Q: What surface of the target does the binder cover?

A: A largely hydrophobic stretch of V-type ATP synthase subunit F from Candidatus Verstraetearchaeota, spanning a helix, several strands and the C-terminal tail. All structures and binding outcomes here are model predictions, not measurements.

Q: Here is the target: MKIVFIGNPGLSYGYKIFGIEPIPVTSKEEFLKAIEKVLRMNDIGIILLDSDFSSLVKDYIRNLKIKTTIPFIIEVPGLKSIPEMDIKLISIKR

And the starting 65-residue minibinder: MSIRERREELLELLKNKDYDKFVELLRKIAEENPHFKLLYYVIDSTVEQSEDRDEALKIIEAILA

Predicted starting complex, target first:
């Protein structure tokens, strides 16, 4: 089972060191094409989507999450978001 | 400690259900190591977007494996 990240090339190295395959994209059109390519792969369990791009196609992502049981689809902070985020307490609750 | 060793330490805490210690250690490492800051945000996003704890843990354990 593989995990992929689709988003800004500037995040590729950070994901690669954790064994997450980066798929760099530079436009909304490349982002959408990369998603469709990944969905045709049989060995992907989790897709991490750069929210700088996914926010541009909210309806598409919402519908995709509804119709897709596997892979899991998680929207993650993009390059623009990460430098300004504070470390906060994560709650792993029931 | 190496990246691999930190991942194993974090994963062990999850498997032992030591969630408070898991979050405390993850936050501490993320403050010290820029590579783990990215991992921290991914885990935070996973917890926020997962249907429940079991789904979140499944995803987090896969990321840390």
């Amino acid at each position: 089972m593989k995990i992929v990240f689709i988003g800004n090339p500037g995040l590729s190295y950070g994901y690669k060191i954790f064994g997450i395959e980066p798929i760099p994209v530079t436009s909304k059109e490349e982002f959408l094409k990369a998603i469709e390519k990944v969905l045709r792969m049989n060995d992907i369990g989790i897709i991490l989507l750069d929210s700088d791009f996914s926010s541009l196609v909210k309806d598409y992502i919402r519908n995709l999450k509804i119709k897709t049981t596997i892979p899991f689809i998680i929207e993650v902070p993009g390059l623009k978001s990460i430098p300004e985020m504070d470390i906060k307490l994560i709650s792993i609750k029931r | 400690m190496s990246i691999r060793e930190r991942r194993e330490e974090l994963l062990e805490l999850l498997k032992n259900k030591d969630y408070d210690k898991f979050v405390e250690l993850l936050r501490k490492i993320a403050e010290e190591n820029p590579h783990f800051k990215l991992l921290y945000y991914v885990i935070d996003s996973t917890v926020e977007q997962s249907e429940d704890r079991d789904e979140a843990l499944k995803i987090i354990e896969a990321i840390l494996a």

How do they meet?

A: Binder helices 1 and 3 rest against target F18. Helices 3 and 4 cover the strands around target F72 and I74, while helices 2 and 3 hold the tail from target I87 to I92. Each candidate mutates the parent, the best binder so far.

Q: What do E31M and I63K do?

A: The modelled interface deteriorates sharply. In helix 2, M31 loses the glutamate's contact with target I87. In helix 4, K63 still touches target I3 but brings a charge to a hydrophobic spot. The binder shifts, and either mutation could be responsible.

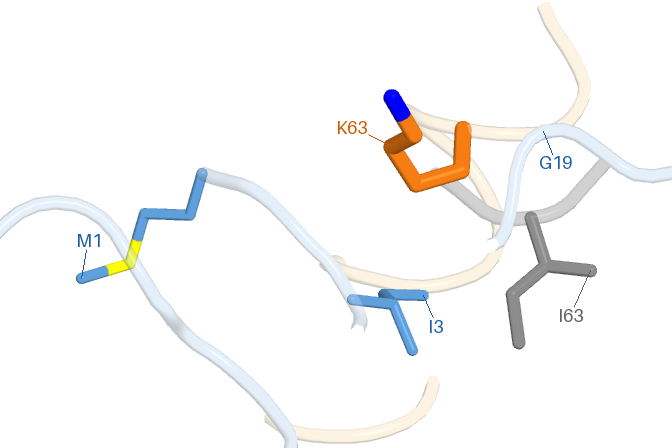
I63K near target M1, I3 and G19, with the old binder overlaid on the new pose; the old side chain is gray, the new orange and target residues blue. These views use one predicted model apiece and draw its polar contacts as dashes; some don't hold up in repeat predictions, and the text doesn't count them.

Q: And F36M, in helix 3?

A: It is predicted to bind worse. Methionine still meets target F18, but binder H35 no longer does. An aromatic ring probably supports this cluster better than a flexible chain.

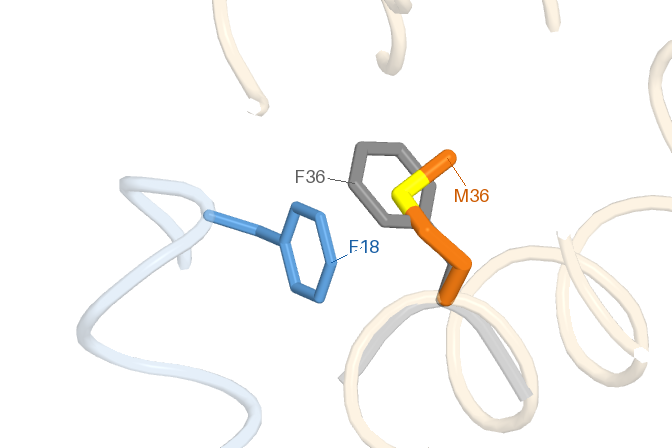
F36M beside target F18.

Q: What about F22K with A62M?

A: Predicted binding is greatly reduced. K22, in helix 2, gives up the phenylalanine's contact with target I92. In helix 4, M62 reaches target G45, I46 and F72, where alanine made little contact, but the binder moves. Lost hydrophobic packing and added bulk are both plausible causes.

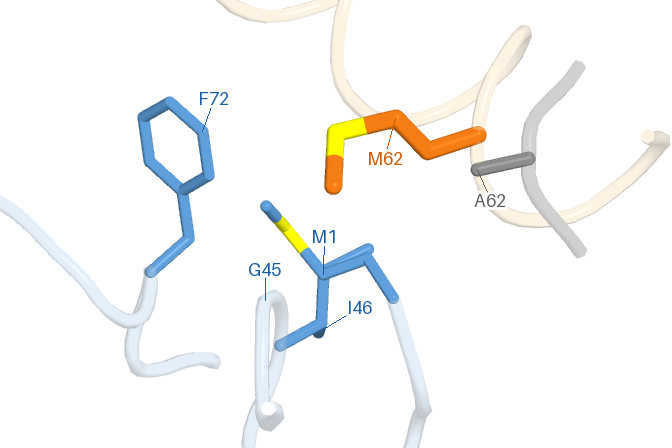
A62M with target M1, G45, I46 and F72.

Q: Y41W and D44N, both in helix 3?

A: They are predicted to be tolerated. Tryptophan keeps target P77 and trades I82 and M85 for P83, while N44 lets go of target I90. The parent stays.

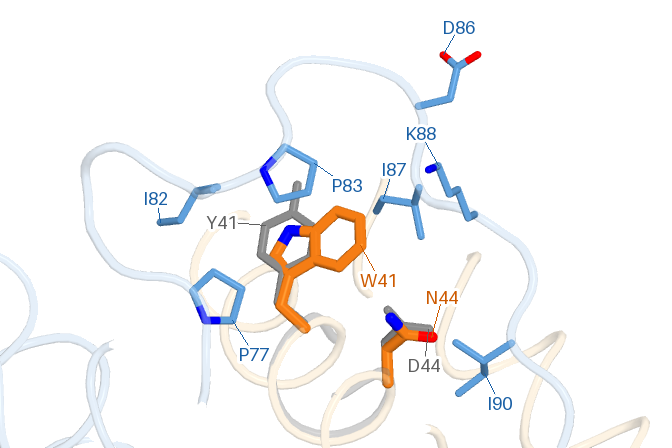
Y41W and D44N among target P77, I82, P83, D86, I87, K88 and I90.

Q: How do Q49K and I59Y fare?

A: They underperform badly in silico. Binder Q49, in helix 3, hydrogen-bonds to target K65 and the E75 backbone; lysine loses both bonds and lies against target F72. Y59, in helix 4, keeps target I46 and F72 but exchanges I74 for M1. Lysine cannot accept a hydrogen bond, which may matter, though the effects are not separated.

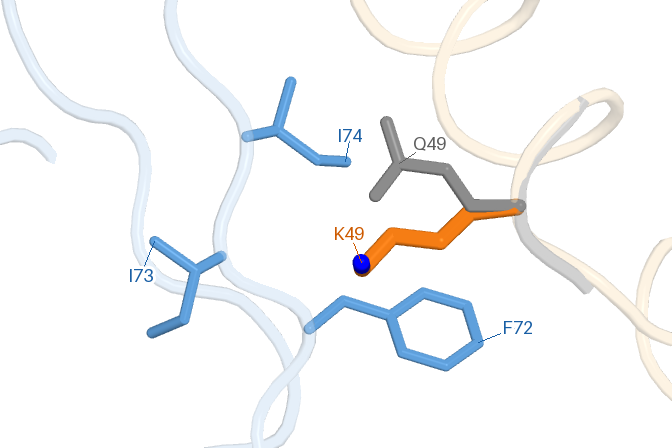
Q49K near target F72, I73 and I74, with the old binder overlaid on the new pose.

Q: Y19Q together with L57F?

A: This candidate is predicted to bind much worse. Glutamine drops the tyrosine's packing on target I92, and binder F22 loses it too. Position 57 has no lasting target contact either way, although phenylalanine could disturb the binder's own packing.

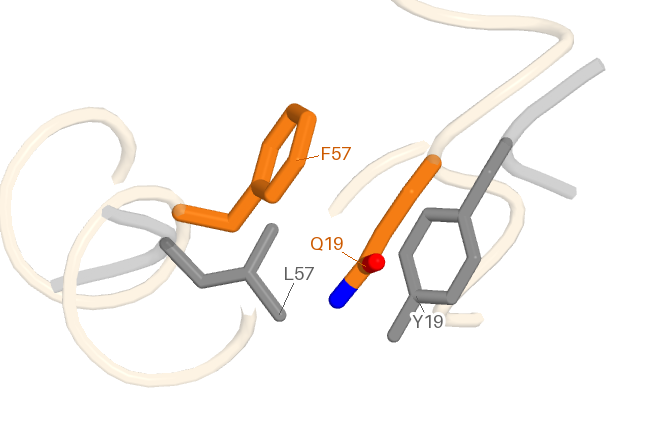
Y19Q and L57F, with the old binder overlaid on the new pose and no target residue close enough to show.

Q: What happens with L39Q and R53H?

A: The modelled interface deteriorates severely. Q39 sets a polar amide against target F18 where leucine sat, and the shorter H53 loses the arginine's contacts with target K93 and R94. The binder shifts, and either mutation might contribute.

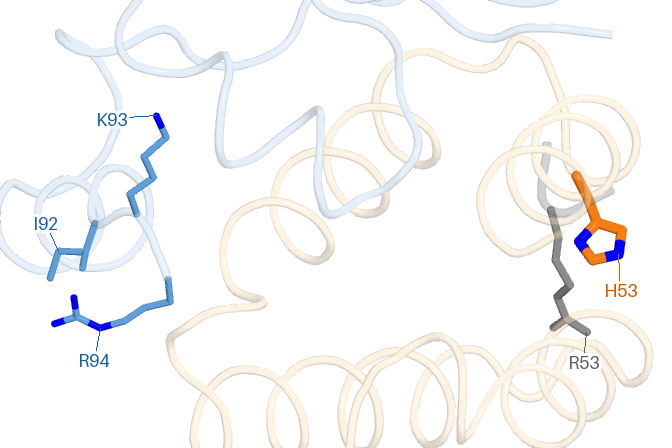
R53H near target I92, K93 and R94.

Q: And T46V with I59M?

A: The modelled interface improves, making this the parent. Threonine in helix 3 only grazes target I74, whereas valine, with a methyl replacing the hydroxyl, packs against it. M59 retains target I46, F72 and I74. The pair seems to fit these hydrophobic strands better, though neither mutation can take sole credit.

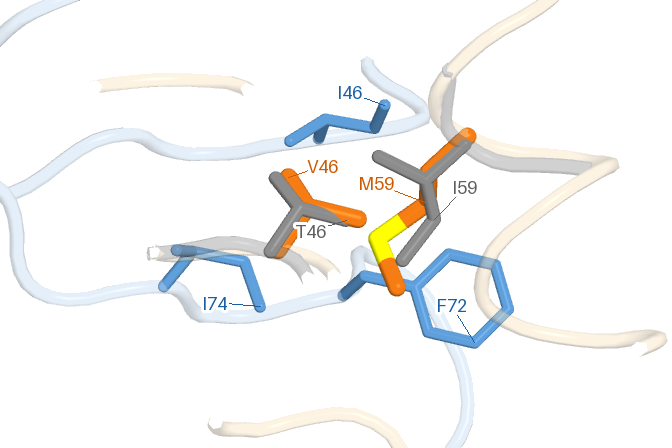
T46V and I59M against target I46, F72 and I74.

Q: What does I63M do?

A: It is predicted to be highly damaging. Methionine still touches target I3, and the contacts do little to explain the drop. Since the lysine candidate also suffers, isoleucine's branched shape may matter here.

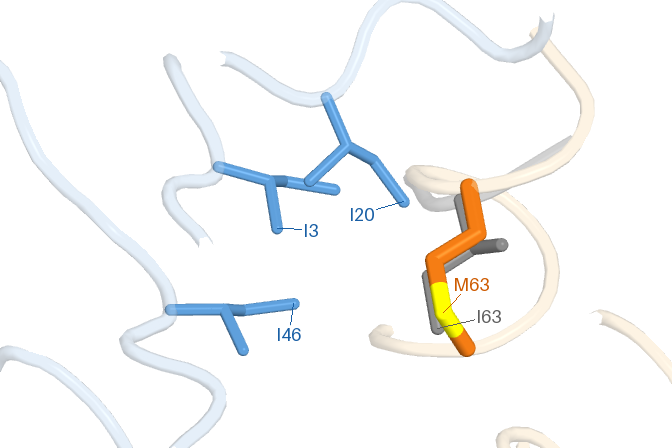
I63M with target I3, I20 and I46.

Q: I3V plus V46E?

A: Predicted binding falls steeply, with no reliable placement of the binder, so new contacts cannot be read. In the parent, binder I3 meets target F18 and binder V46 meets target I74. A charge against I74 could be costly, but the shorter V3 may contribute.

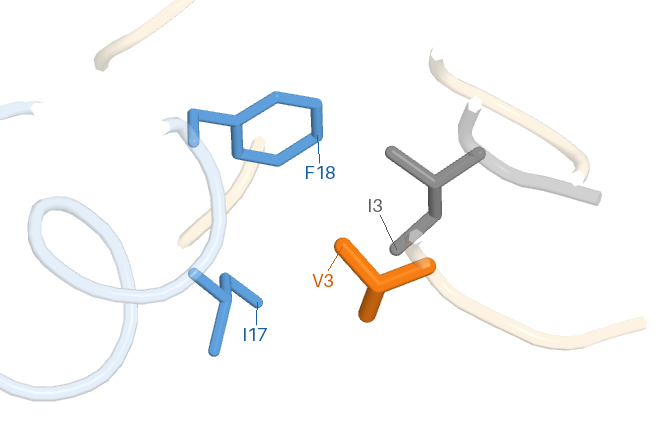
I3V near target I17 and F18.

Q: How about R7N and D44S?

A: They underperform by a wide margin in silico. In helix 1, arginine lies against target F18 and hydrogen-bonds to its backbone, while asparagine hardly reaches it. S44 keeps target I90. That points toward the lost arginine without isolating it.

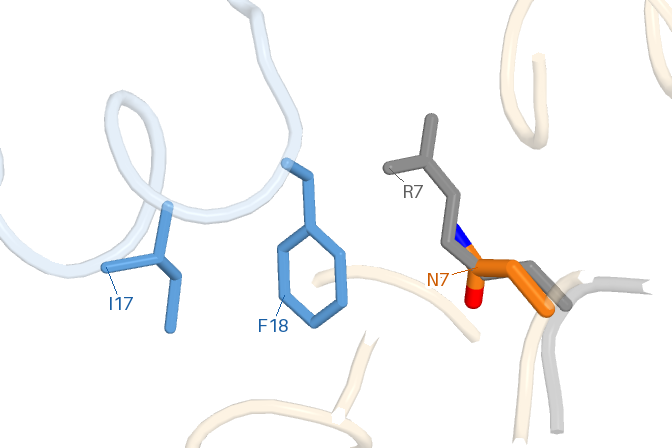
R7N near target I17 and F18.

Q: K37D and Y40R, in helix 3?

A: The pair is predicted to bind far worse. D37 loses the lysine's contact with target I87. Y40 packs against target I87 and I90 and hydrogen-bonds to the K88 backbone, whereas arginine merely brushes I87. Together they appear to loosen the hold on the tail.

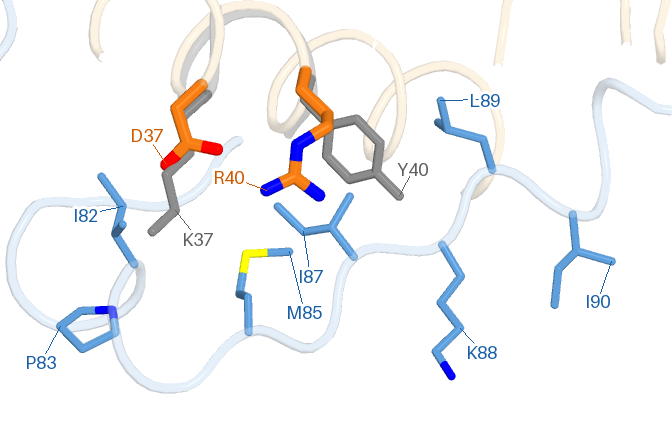
K37D and Y40R with target I82, P83, M85, I87, K88, L89 and I90.

Q: What about Y41A?

A: It is predicted to be advantageous and becomes the parent. Alanine keeps target P77 and M85 but gives up I82 and the tyrosine's hydrogen bonds to the tail's backbone. Meanwhile, binder R27 gains target K88, and binder A30 and E31 gain I87. Tryptophan fits here too, so bulk is allowed, but a small residue may let the tail settle against helix 2.

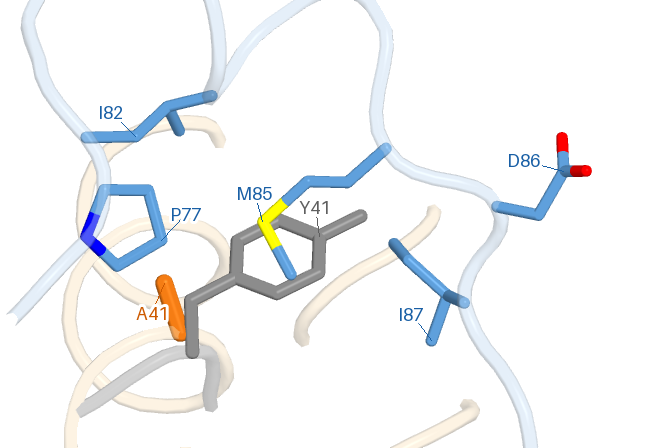
Y41A with target P77, I82, M85, D86 and I87.

Q: V42T with E51R?

A: Predicted binding is essentially unchanged, so the parent stays. In helix 3, threonine keeps valine's contacts with target Y15 and L48 and adds a hydrogen bond to Y15. Binder position 51, in a loop, has no lasting target contact with either charge.

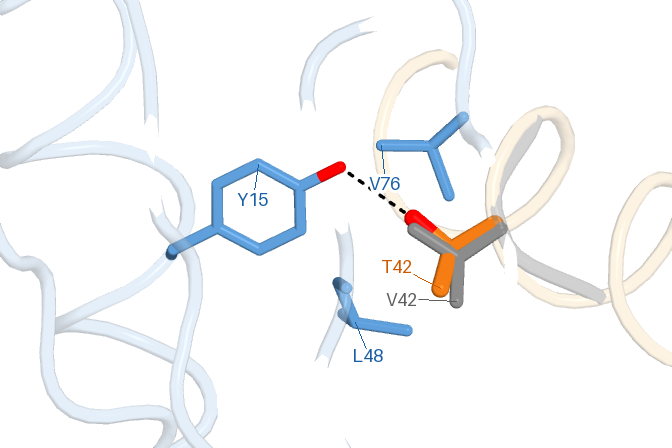
V42T with target Y15, L48 and V76.

Q: And E48D?

A: It is predicted to be tolerated, with no gain over the parent. Neither acid at this helix 3 position engages the target steadily.

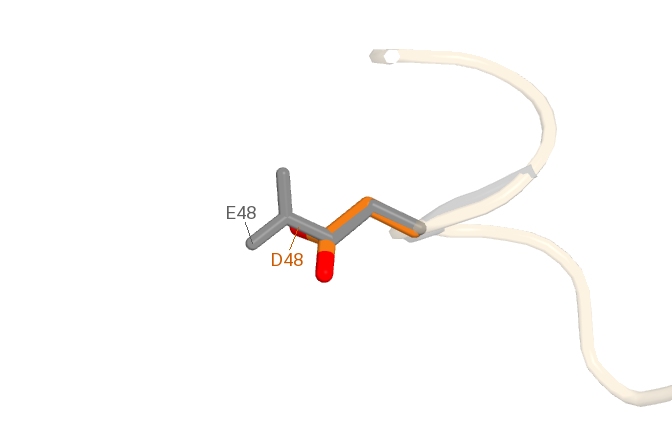
E48D, with no target residue close enough to show.

Q: What does A30I do?

A: Predicted binding is reduced. Isoleucine touches target I87 as alanine does, but binder R27 loses target K88 and L89, and binder V23 loses I92. The larger side chain may push the tail off helix 2.

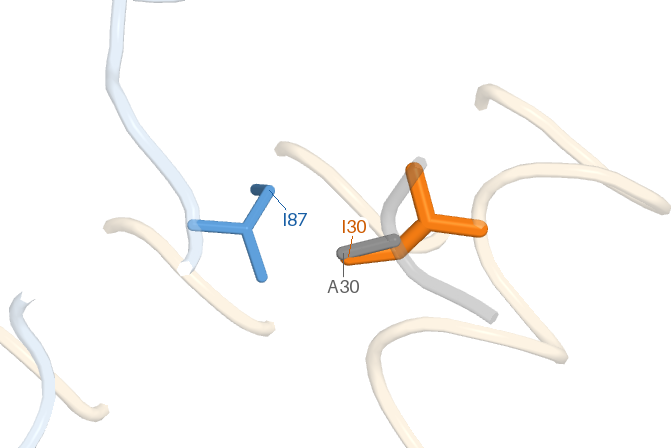
A30I beside target I87.

Q: H35Y, in helix 3?

A: It performs about the same in silico and is not kept. Tyrosine retains target Y13, I17 and F18 and adds G14, suggesting that either ring suits this face of the target's helix.

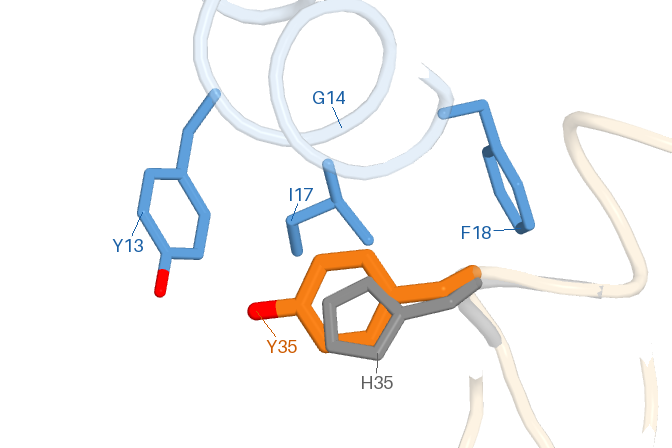
H35Y against target Y13, G14, I17 and F18.

Q: And V42T alone?

A: The modelled interface holds level, and the parent stays. Threonine hydrogen-bonds to target Y15 and packs against L48. The bond may only repay the cost of burying a hydroxyl.

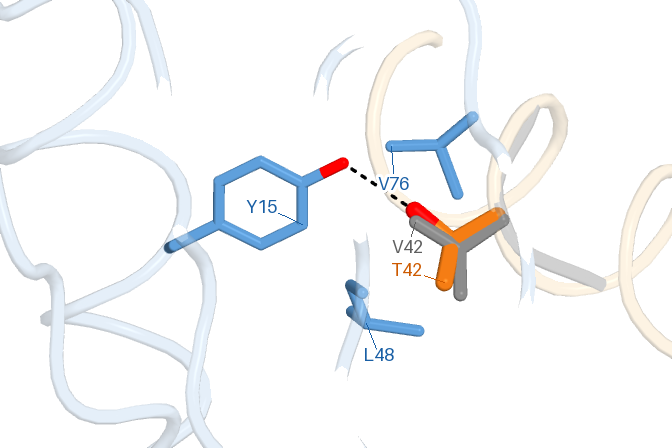
V42T alone, with target Y15, L48 and V76.

Q: Which design is best overall?

A: The one carrying Y41A, T46V and I59M, which is predicted to bind better than the start and has a confidently modelled interface: MSIRERREELLELLKNKDYDKFVELLRKIAEENPHFKLLYAVIDSVVEQSEDRDEALKMIEAILA

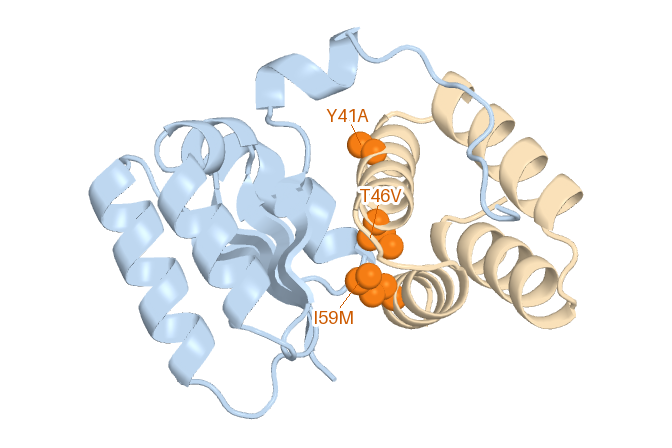
The final complex, with the target pale blue, the binder pale orange and the mutated side chains as orange spheres.

Q: What does this target want from a binder?

A: The predictions favor hydrophobic cover on its helix, strands and tail, with a few well-placed hydrogen bonds. Around target F18, they favor binder F36, L39, a ring at 35 and R7 reaching the backbone. On the strands, they favor binder V46, M59 and I63, with Q49 bonding to target K65 and E75. Along the tail, they favor binder Y19, F22 and Y40, with small alanines at 30 and 41. Much of this rests on paired mutations; the preferences at 30, 36, 41 and 63 come from single ones.

Binder positions 42, 48 and 51 accept the substitutions tried. The predictions argue against putting charged or strongly polar residues in place of hydrophobic contacts, swapping F36 or I63 for methionine, and crowding the tail at position 30.